The binder covered a patch of the Pseudacidovorax 2'-5' RNA ligase where an exposed strand edge and several valines lie among loops rich in proline and basic residues. It was a 69-residue minibinder, whose third strand met that edge while its second helix lay against a neighboring loop. All structures and binding effects here were computed from models, and none was measured.

Target: MTDLRPPVLYVFLMPGPAVQKALDGHRARWYWSQPAKRPKAHRLHLTMAVLGPQPDTAIADIRQALAAVDGPALHLRLGGARVWTHNGVAVLLAEGDPALVRLHADIAQVLGRWVPQPPPWTPHVTLAHRAWEAAAPQGEVIDWAVDEFLLVRSWLPPHPVHHEVLARYPLRGESATPPNL

Starting binder: MDDDDDDDDYILTIKLYRRNGKLWLSVLLDDELIFYVYEENLTPFQKKFIEKAEEEYPEFVEFIYVEDE

The predicted pose of the binder on its target:
Amino acid sequence: MTDLRPPVLYVFLMPGPAVQKALDGHRARWYWSQPAKRPKAHRLHLTMAVLGPQPDTAIADIRQALAAVDGPALHLRLGGARVWTHNGVAVLLAEGDPALVRLHADIAQVLGRWVPQPPPWTPHVTLAHRAWEAAAPQGEVIDWAVDEFLLVRSWLPPHPVHHEVLARYPLRGESATPPNL
Amino acid sequence: MDDDDDDDDYILTIKLYRRNGKLWLSVLLDDELIFYVYEENLTPFQKKFIEKAEEEYPEFVEFIYVEDE
């Protein structure tokens, strides 16, 4: 235990390449003021849980707890483009699938040992930071099919910013039985 | 427009909320939540995270007190 600024753990939904490209196309239609900073497309995500810094010895138990979560694949609609005026964050809101709320609640329940007080949650994809003077295009919706959630270790400044996937958890639910192979 | 790896100006923000007689902490890097915890439930690991950030990068740590009146 030598690093006093350990990486932080999250549970993310992360778009694949096609949705990343759609998000970039959408962001190109915004007006961006100069201080706005846009994360690279491959770092865009929807946060399902925030675990914060955790000791490395907890990771195996966290991985096991998350393995108990299951549910159907999700069909999200990203829309309602706006800037949250209190913090300057440009977002797309996620809607259109009630299973998303259930999945969030199930994840929070299994993580209770490490996150006993889950924060208030509004599902969204952050498009940019420091975007107080940005202007959103109207009426755009991006469809996003989600078939997994991820346990992620995020390395934050002063480390180079990146997300390391520690585990992947499929979503397929009771609506489909995997074929016998 | 060369915005590759332009993430060098980060602020660690610690927001303290008083709600219903309880003190809550939201710890953010810029506007990304890192953890959210009732103050008396801070783990030693989370306390060290905050202390080290303040010690090593005091110019990037900001305390905001939010009163719920």

Each step edited the parent sequence, meaning the best design up to that point.

## Step 1: K52R

Engagement of the target by the K52R variant was predicted to persist essentially unchanged. In the binder's second helix, K52 had only grazed target L4. Arginine packed against target D3 and hydrogen-bonded to its backbone, but a bond to a probably mobile terminus may be worth little. The edit was not kept.

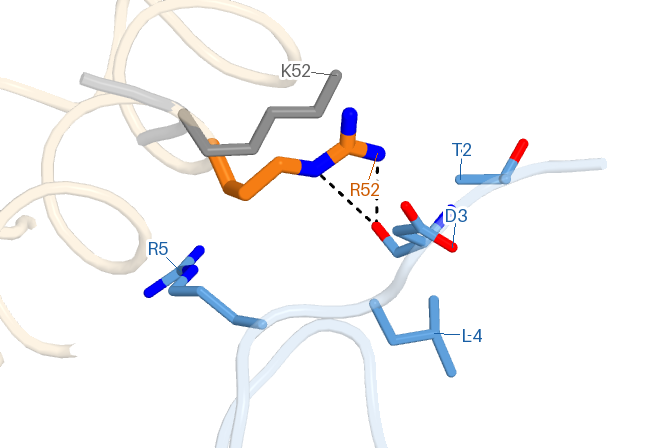
K52R beside target T2, D3, L4 and R5, with the old side chain gray, the new one orange and target residues blue. The close-ups each come from a single predicted structure, whose polar contacts are dashed; the description keeps to bonds found in a majority of the models.

## Step 2: Y36G

No real effect on affinity was expected from Y36G. Binder Y36, on the third strand, had rested on target P119, whereas glycine merely brushed target Q117. Aromatic rings often pack well on proline, but this pairing seemed dispensable. The parent sequence kept its tyrosine.

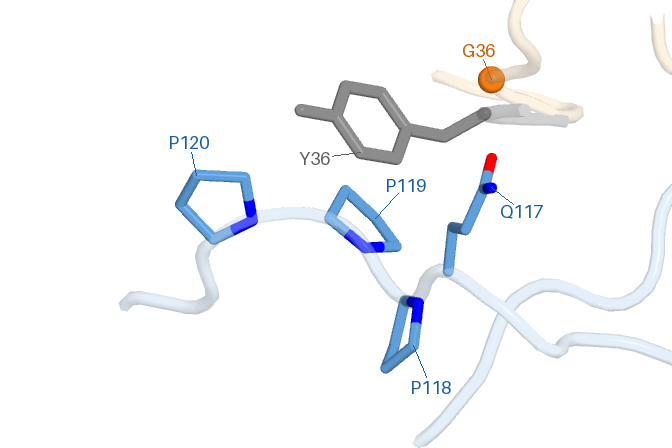
Y36G near target Q117, P118, P119 and P120.

## Step 3: D4E

Variant D4E behaved in the model much like the parent sequence. D4, in the binder's acidic first helix, had formed a salt bridge with target K40, which the longer glutamate hardly reached. Water probably competed well with so exposed an ion pair, making its loss cheap. D4 stayed.

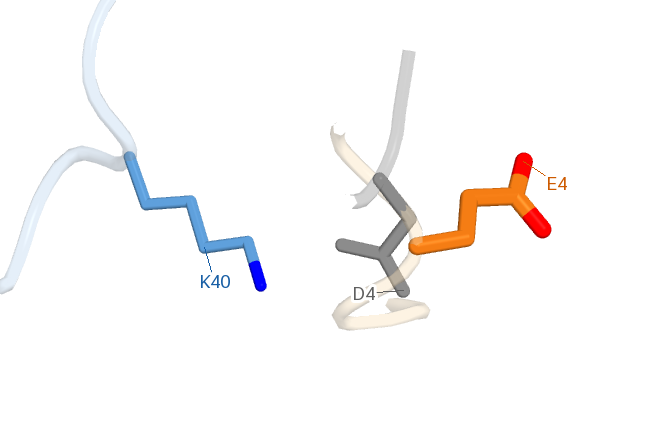
D4E next to target K40.

## Step 4: D9N, N41I and F49Y

With D9N, N41I and F49Y together, predicted binding went down. Binder D9, in a loop, had hydrogen-bonded to the backbone of target R130, loop residue N41 had no consistent partner, and F49 in the second helix had packed on target P6 and P53. The variant could not be placed reliably, so no single edit could be blamed, and none was kept.

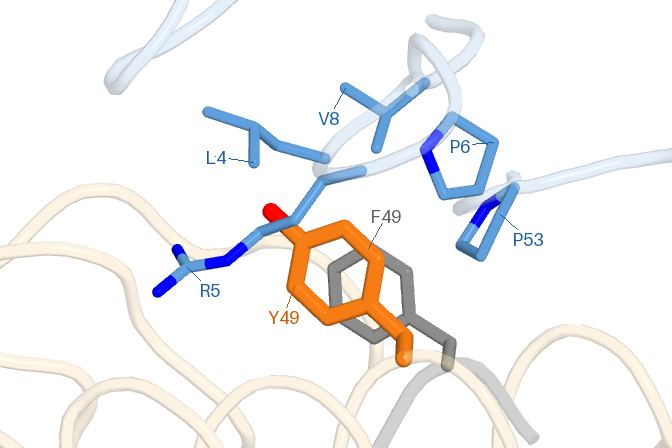
F49Y with target L4, R5, P6, V8 and P53.

## Step 5: Y10K, I34M and N41H

The variant carrying Y10K, I34M and N41H was a weaker predicted binder than the parent sequence. Binder Y10 had lain on target P157, while I34 packed on target V8 and paired its backbone with target G52. N41 had made no lasting contact. Losing a ring and a strand-favoring branched residue could both have hurt, but the model gave no trustworthy pose to check. The edits were dropped.

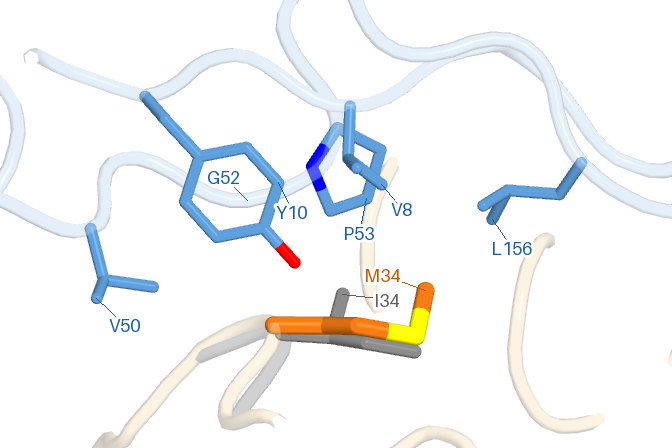
I34M among target V8, Y10, V50, G52, P53 and L156.

## Step 6: D2K and L29V

Predicted engagement intensified with D2K and L29V. Binder position 2 had no stable partner before or after. On the second strand, L29 had packed on target L156, and the shorter valine only skimmed target R5 and P157. Binder Y10 gained target P158, while F35 lost target G52 and F45 lost target P6. These shifts did not clearly explain the gain, though valine does suit a strand. Both edits entered the parent sequence.

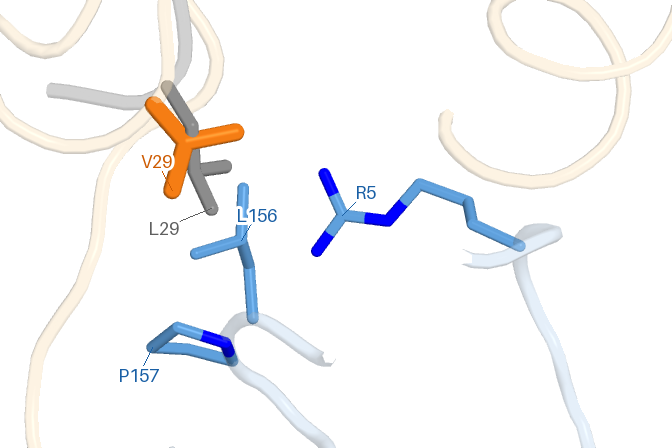
L29V near target R5, L156 and P157.

## Step 7: Y10F, I34V and F45E

The expected effect of Y10F, I34V and F45E on affinity was beneficial. Binder F10 gave up the tyrosine's hydrogen bond and packing with target R5 but stayed on P157 and P158. V34 lost target L156 while keeping V8 and the backbone pairing with G52. In the second helix, E45 lay along target P53, Q54 and P55, as phenylalanine had.

Binder V29 now packed on target L156 and P157, so the smaller side chains may have let the surfaces settle together. No edit could be credited alone, and all three were carried forward.

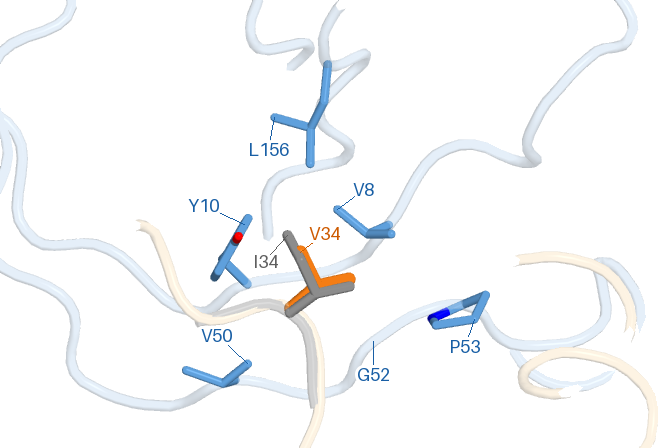
I34V among target V8, Y10, V50, G52, P53 and L156.

## Step 8: D4Y and W24Y

The D4Y and W24Y variant behaved as the parent sequence's equal in predicted binding. By now binder D4 only grazed target K37 and R38, and tyrosine found no regular partner. On the second strand, W24 had no steady contact in this model, and Y24 just reached target Q117. Both positions looked peripheral, and neither edit was kept.

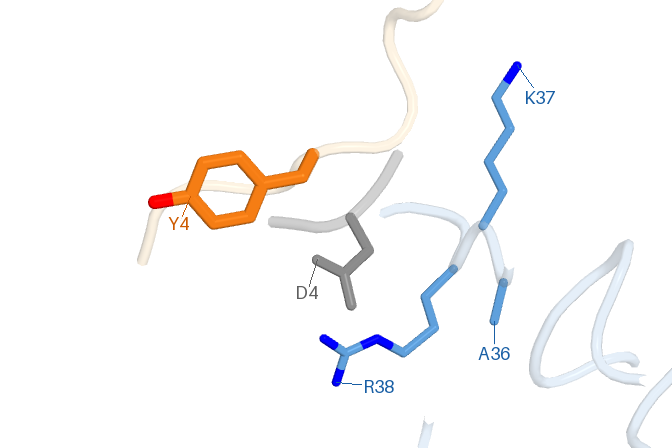
D4Y near target A36, K37 and R38.

## Step 9: K2R and L33E

When K2R and L33E were made, predicted binding fell. Binder position 2 lost only a glancing contact with target R38. On the third strand, L33 had packed against target V50 and P119. Glutamate kept the backbone hydrogen bond to target Y10 but lost that packing.

Putting a charge on this nonpolar patch was the likelier cause, although it was not tested alone. A new salt bridge from binder D30 to target K37 and renewed packing of F35 on target G52 did not compensate. Both edits were discarded.

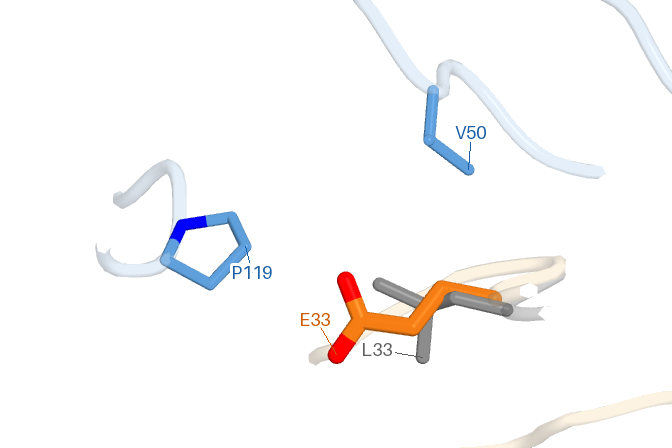
L33E beside target V50 and P119.

## Step 10: E45W

The E45W variant was predicted to be a far weaker binder than the parent sequence. Binder E45 had lain against target P53, Q54 and P55, and with tryptophan no dependable pose emerged. Since phenylalanine had been accommodated earlier, the larger indole may simply have been too bulky for this loop. E45 stayed.

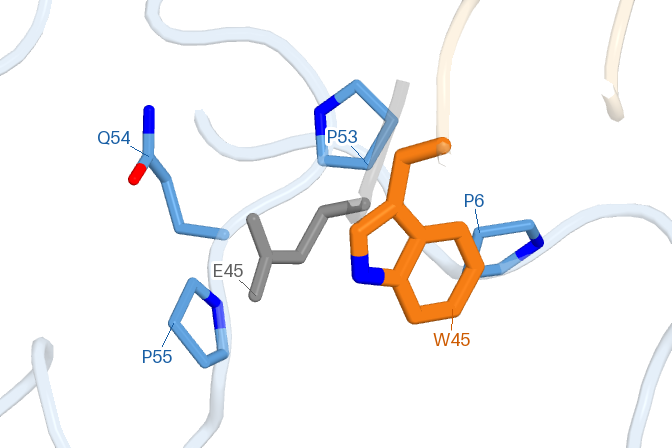
E45W against target P6, P53, Q54 and P55.

## Step 11: D5L, V29L and E45K

Predicted engagement waned sharply with D5L, V29L and E45K. Binder D5, in the first helix, had formed a salt bridge with target R43, V29 had packed on target L156 and P157, and E45 on the P53 to P55 stretch. The edits removed a charge, restored a bulkier residue and reversed another charge. With no convincing pose, their effects could not be separated, and none was retained.

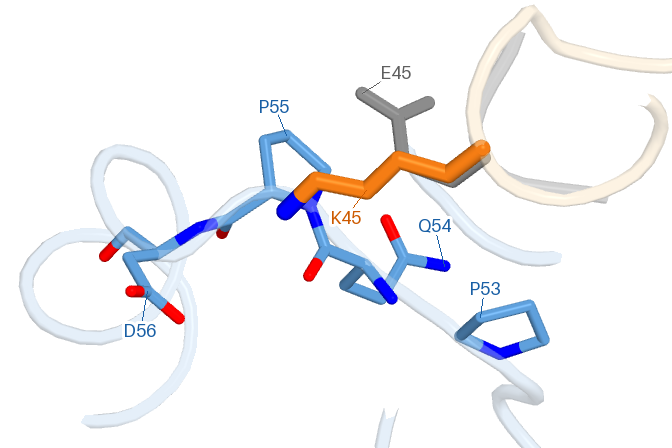
E45K, with the variant laid onto the earlier design's pose, near target P53, Q54, P55 and D56.

## Step 12: D4E and E45K

The computed effect of D4E and E45K on affinity was strongly detrimental. Binder D4 had made only slight contact with target K37 and R38, E45 had packed along target P53 to P55, and again the variant lacked a reliable pose. D4E had been neutral on an earlier parent sequence, so suspicion fell on K45, shared with the previous step. The contacts did not show why lysine should be so costly. Both edits were dropped.

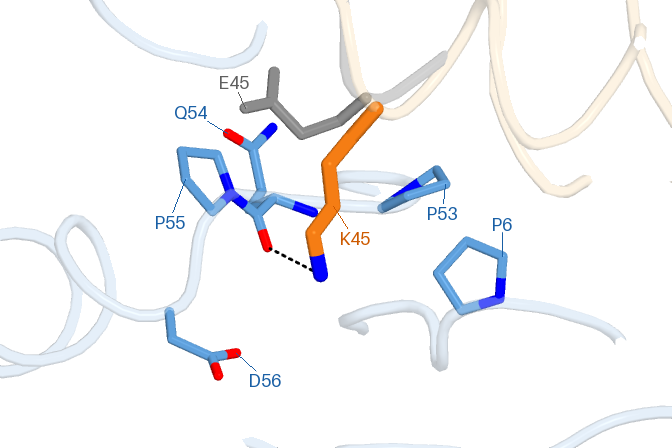
E45K near target P6, P53, Q54, P55 and D56.

## Step 13: E32K and N41T

The variant with E32K and N41T behaved about like the parent sequence in the prediction. On the third strand, binder E32 had packed on target H129, whereas lysine packed on target Y10 and L156 and hydrogen-bonded to H45. T41 lost a faint contact with target Q117. Binder D31 gained packing and a hydrogen bond with H129 as D30 lost its backbone bond there, and K52 left target R5. Gains and losses apparently cancelled, and the parent sequence stood.

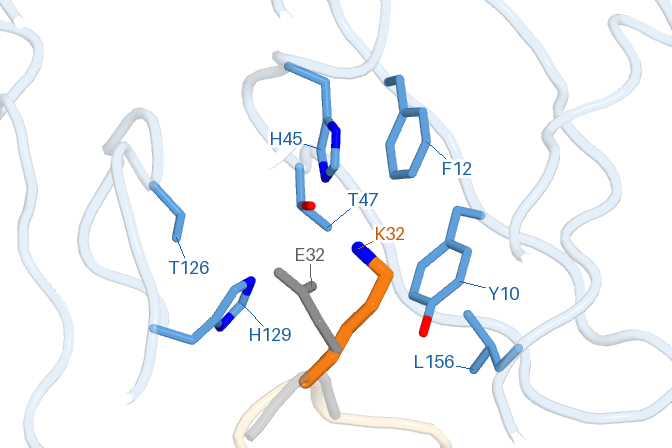
E32K among target Y10, H45, H129 and L156.

## Step 14: D3N, F10W and E56P

With D3N, F10W and E56P, predicted binding stayed put. Binder N3 traded light contacts with target R38 and K40 for packing and a hydrogen bond to the backbone of A36. W10 kept target P157 and P158 and added R5, suggesting room for a larger ring. Position 56, in the second helix, had no steady partner either way. Binder D4 regained its salt bridge to target K40, while K52 lost target R5. Nothing was carried forward.

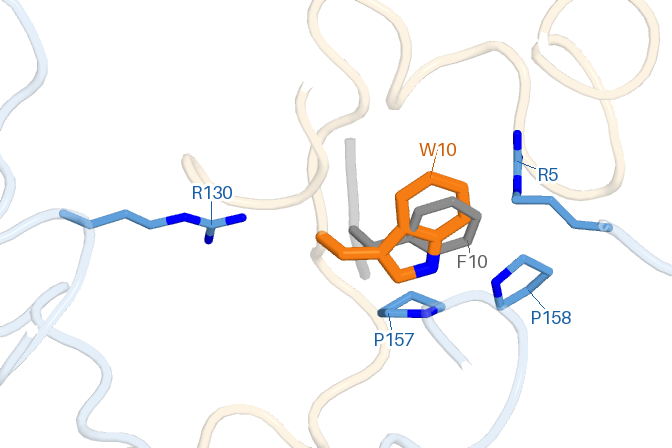
F10W with target R5, R130, P157 and P158.

## Step 15: F49Y

The F49Y variant was a stronger predicted binder than the parent sequence. Binder Y49 packed on target R5, P6, V8 and P53, just as phenylalanine had, and binder K52 lost its contact with R5. The hydroxyl may suit a partly exposed site, but no new hydrogen bond appeared to explain the gain. The loss in step 4 therefore probably came from the accompanying edits or the different background. F49Y was kept.

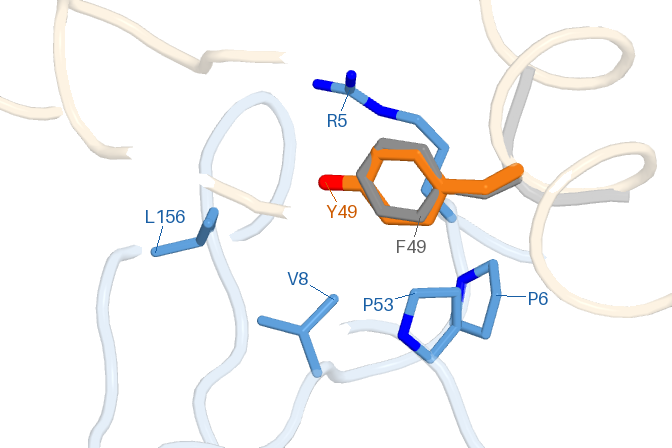
F49Y against target R5, P6, V8, P53 and L156.

## Step 16: E32M, E54K and Y57D

Engagement was predicted to wane with E32M, E54K and Y57D. Binder M32 exchanged slight contacts with target Y10, H45 and H129 for an equally slight one with L156, and helix position 54 had no steady partner before or after. Loop residue Y57 had packed on target P158, which aspartate did not do, and binder D30 lost its backbone bond to target H129. Either loss could have contributed. The edits were not kept.

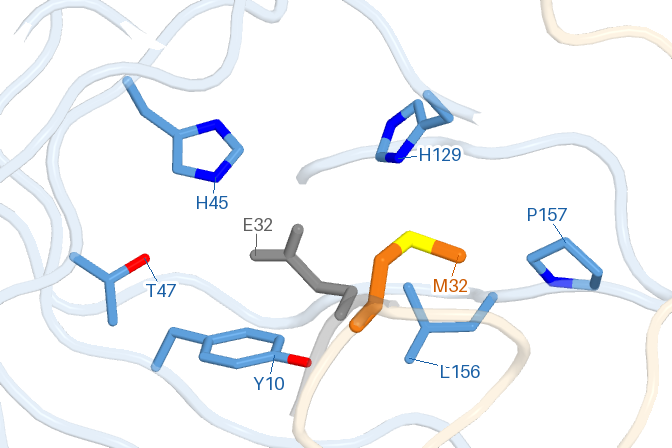
E32M among target Y10, H45, H129, L156 and P157.

## What the target wants

The best design came from step 15 and carried D2K, Y10F, L29V, I34V, F45E and F49Y. It was predicted to bind far better than the start, with a confidently modelled interface.

Final binder: MKDDDDDDDFILTIKLYRRNGKLWLSVLVDDELVFYVYEENLTPEQKKYIEKAEEEYPEFVEFIYVEDE

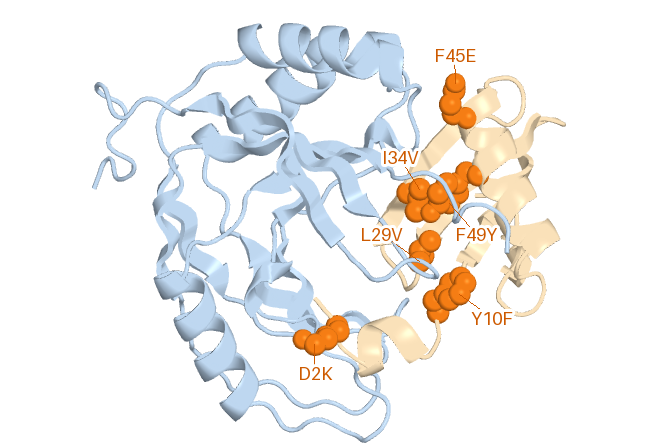
The final complex, with the target pale blue, the binder pale orange and side chains that differ from the start as orange spheres.

The predictions favored a nonpolar center on the binder's third strand: leucine at 33 against target V50 and P119, and a branched residue at 34 against V8, with backbone bonds to target Y10 and G52. Around it they favored valine at 29 against target L156 and P157, and rings on the target's prolines, with binder F10 on P157 and P158, Y49 on P6 and P53, and probably Y57 on P158. Of the retained edits, only F49Y showed its benefit alone.

Binder position 45 accepted glutamate or phenylalanine along target P53 to P55. The models argued against tryptophan there and, less directly, against lysine at 45 or a charge at 33. Extra polar contacts around the rim brought no predicted gain, and binder positions 4, 24, 36 and 52 tolerated the changes tried.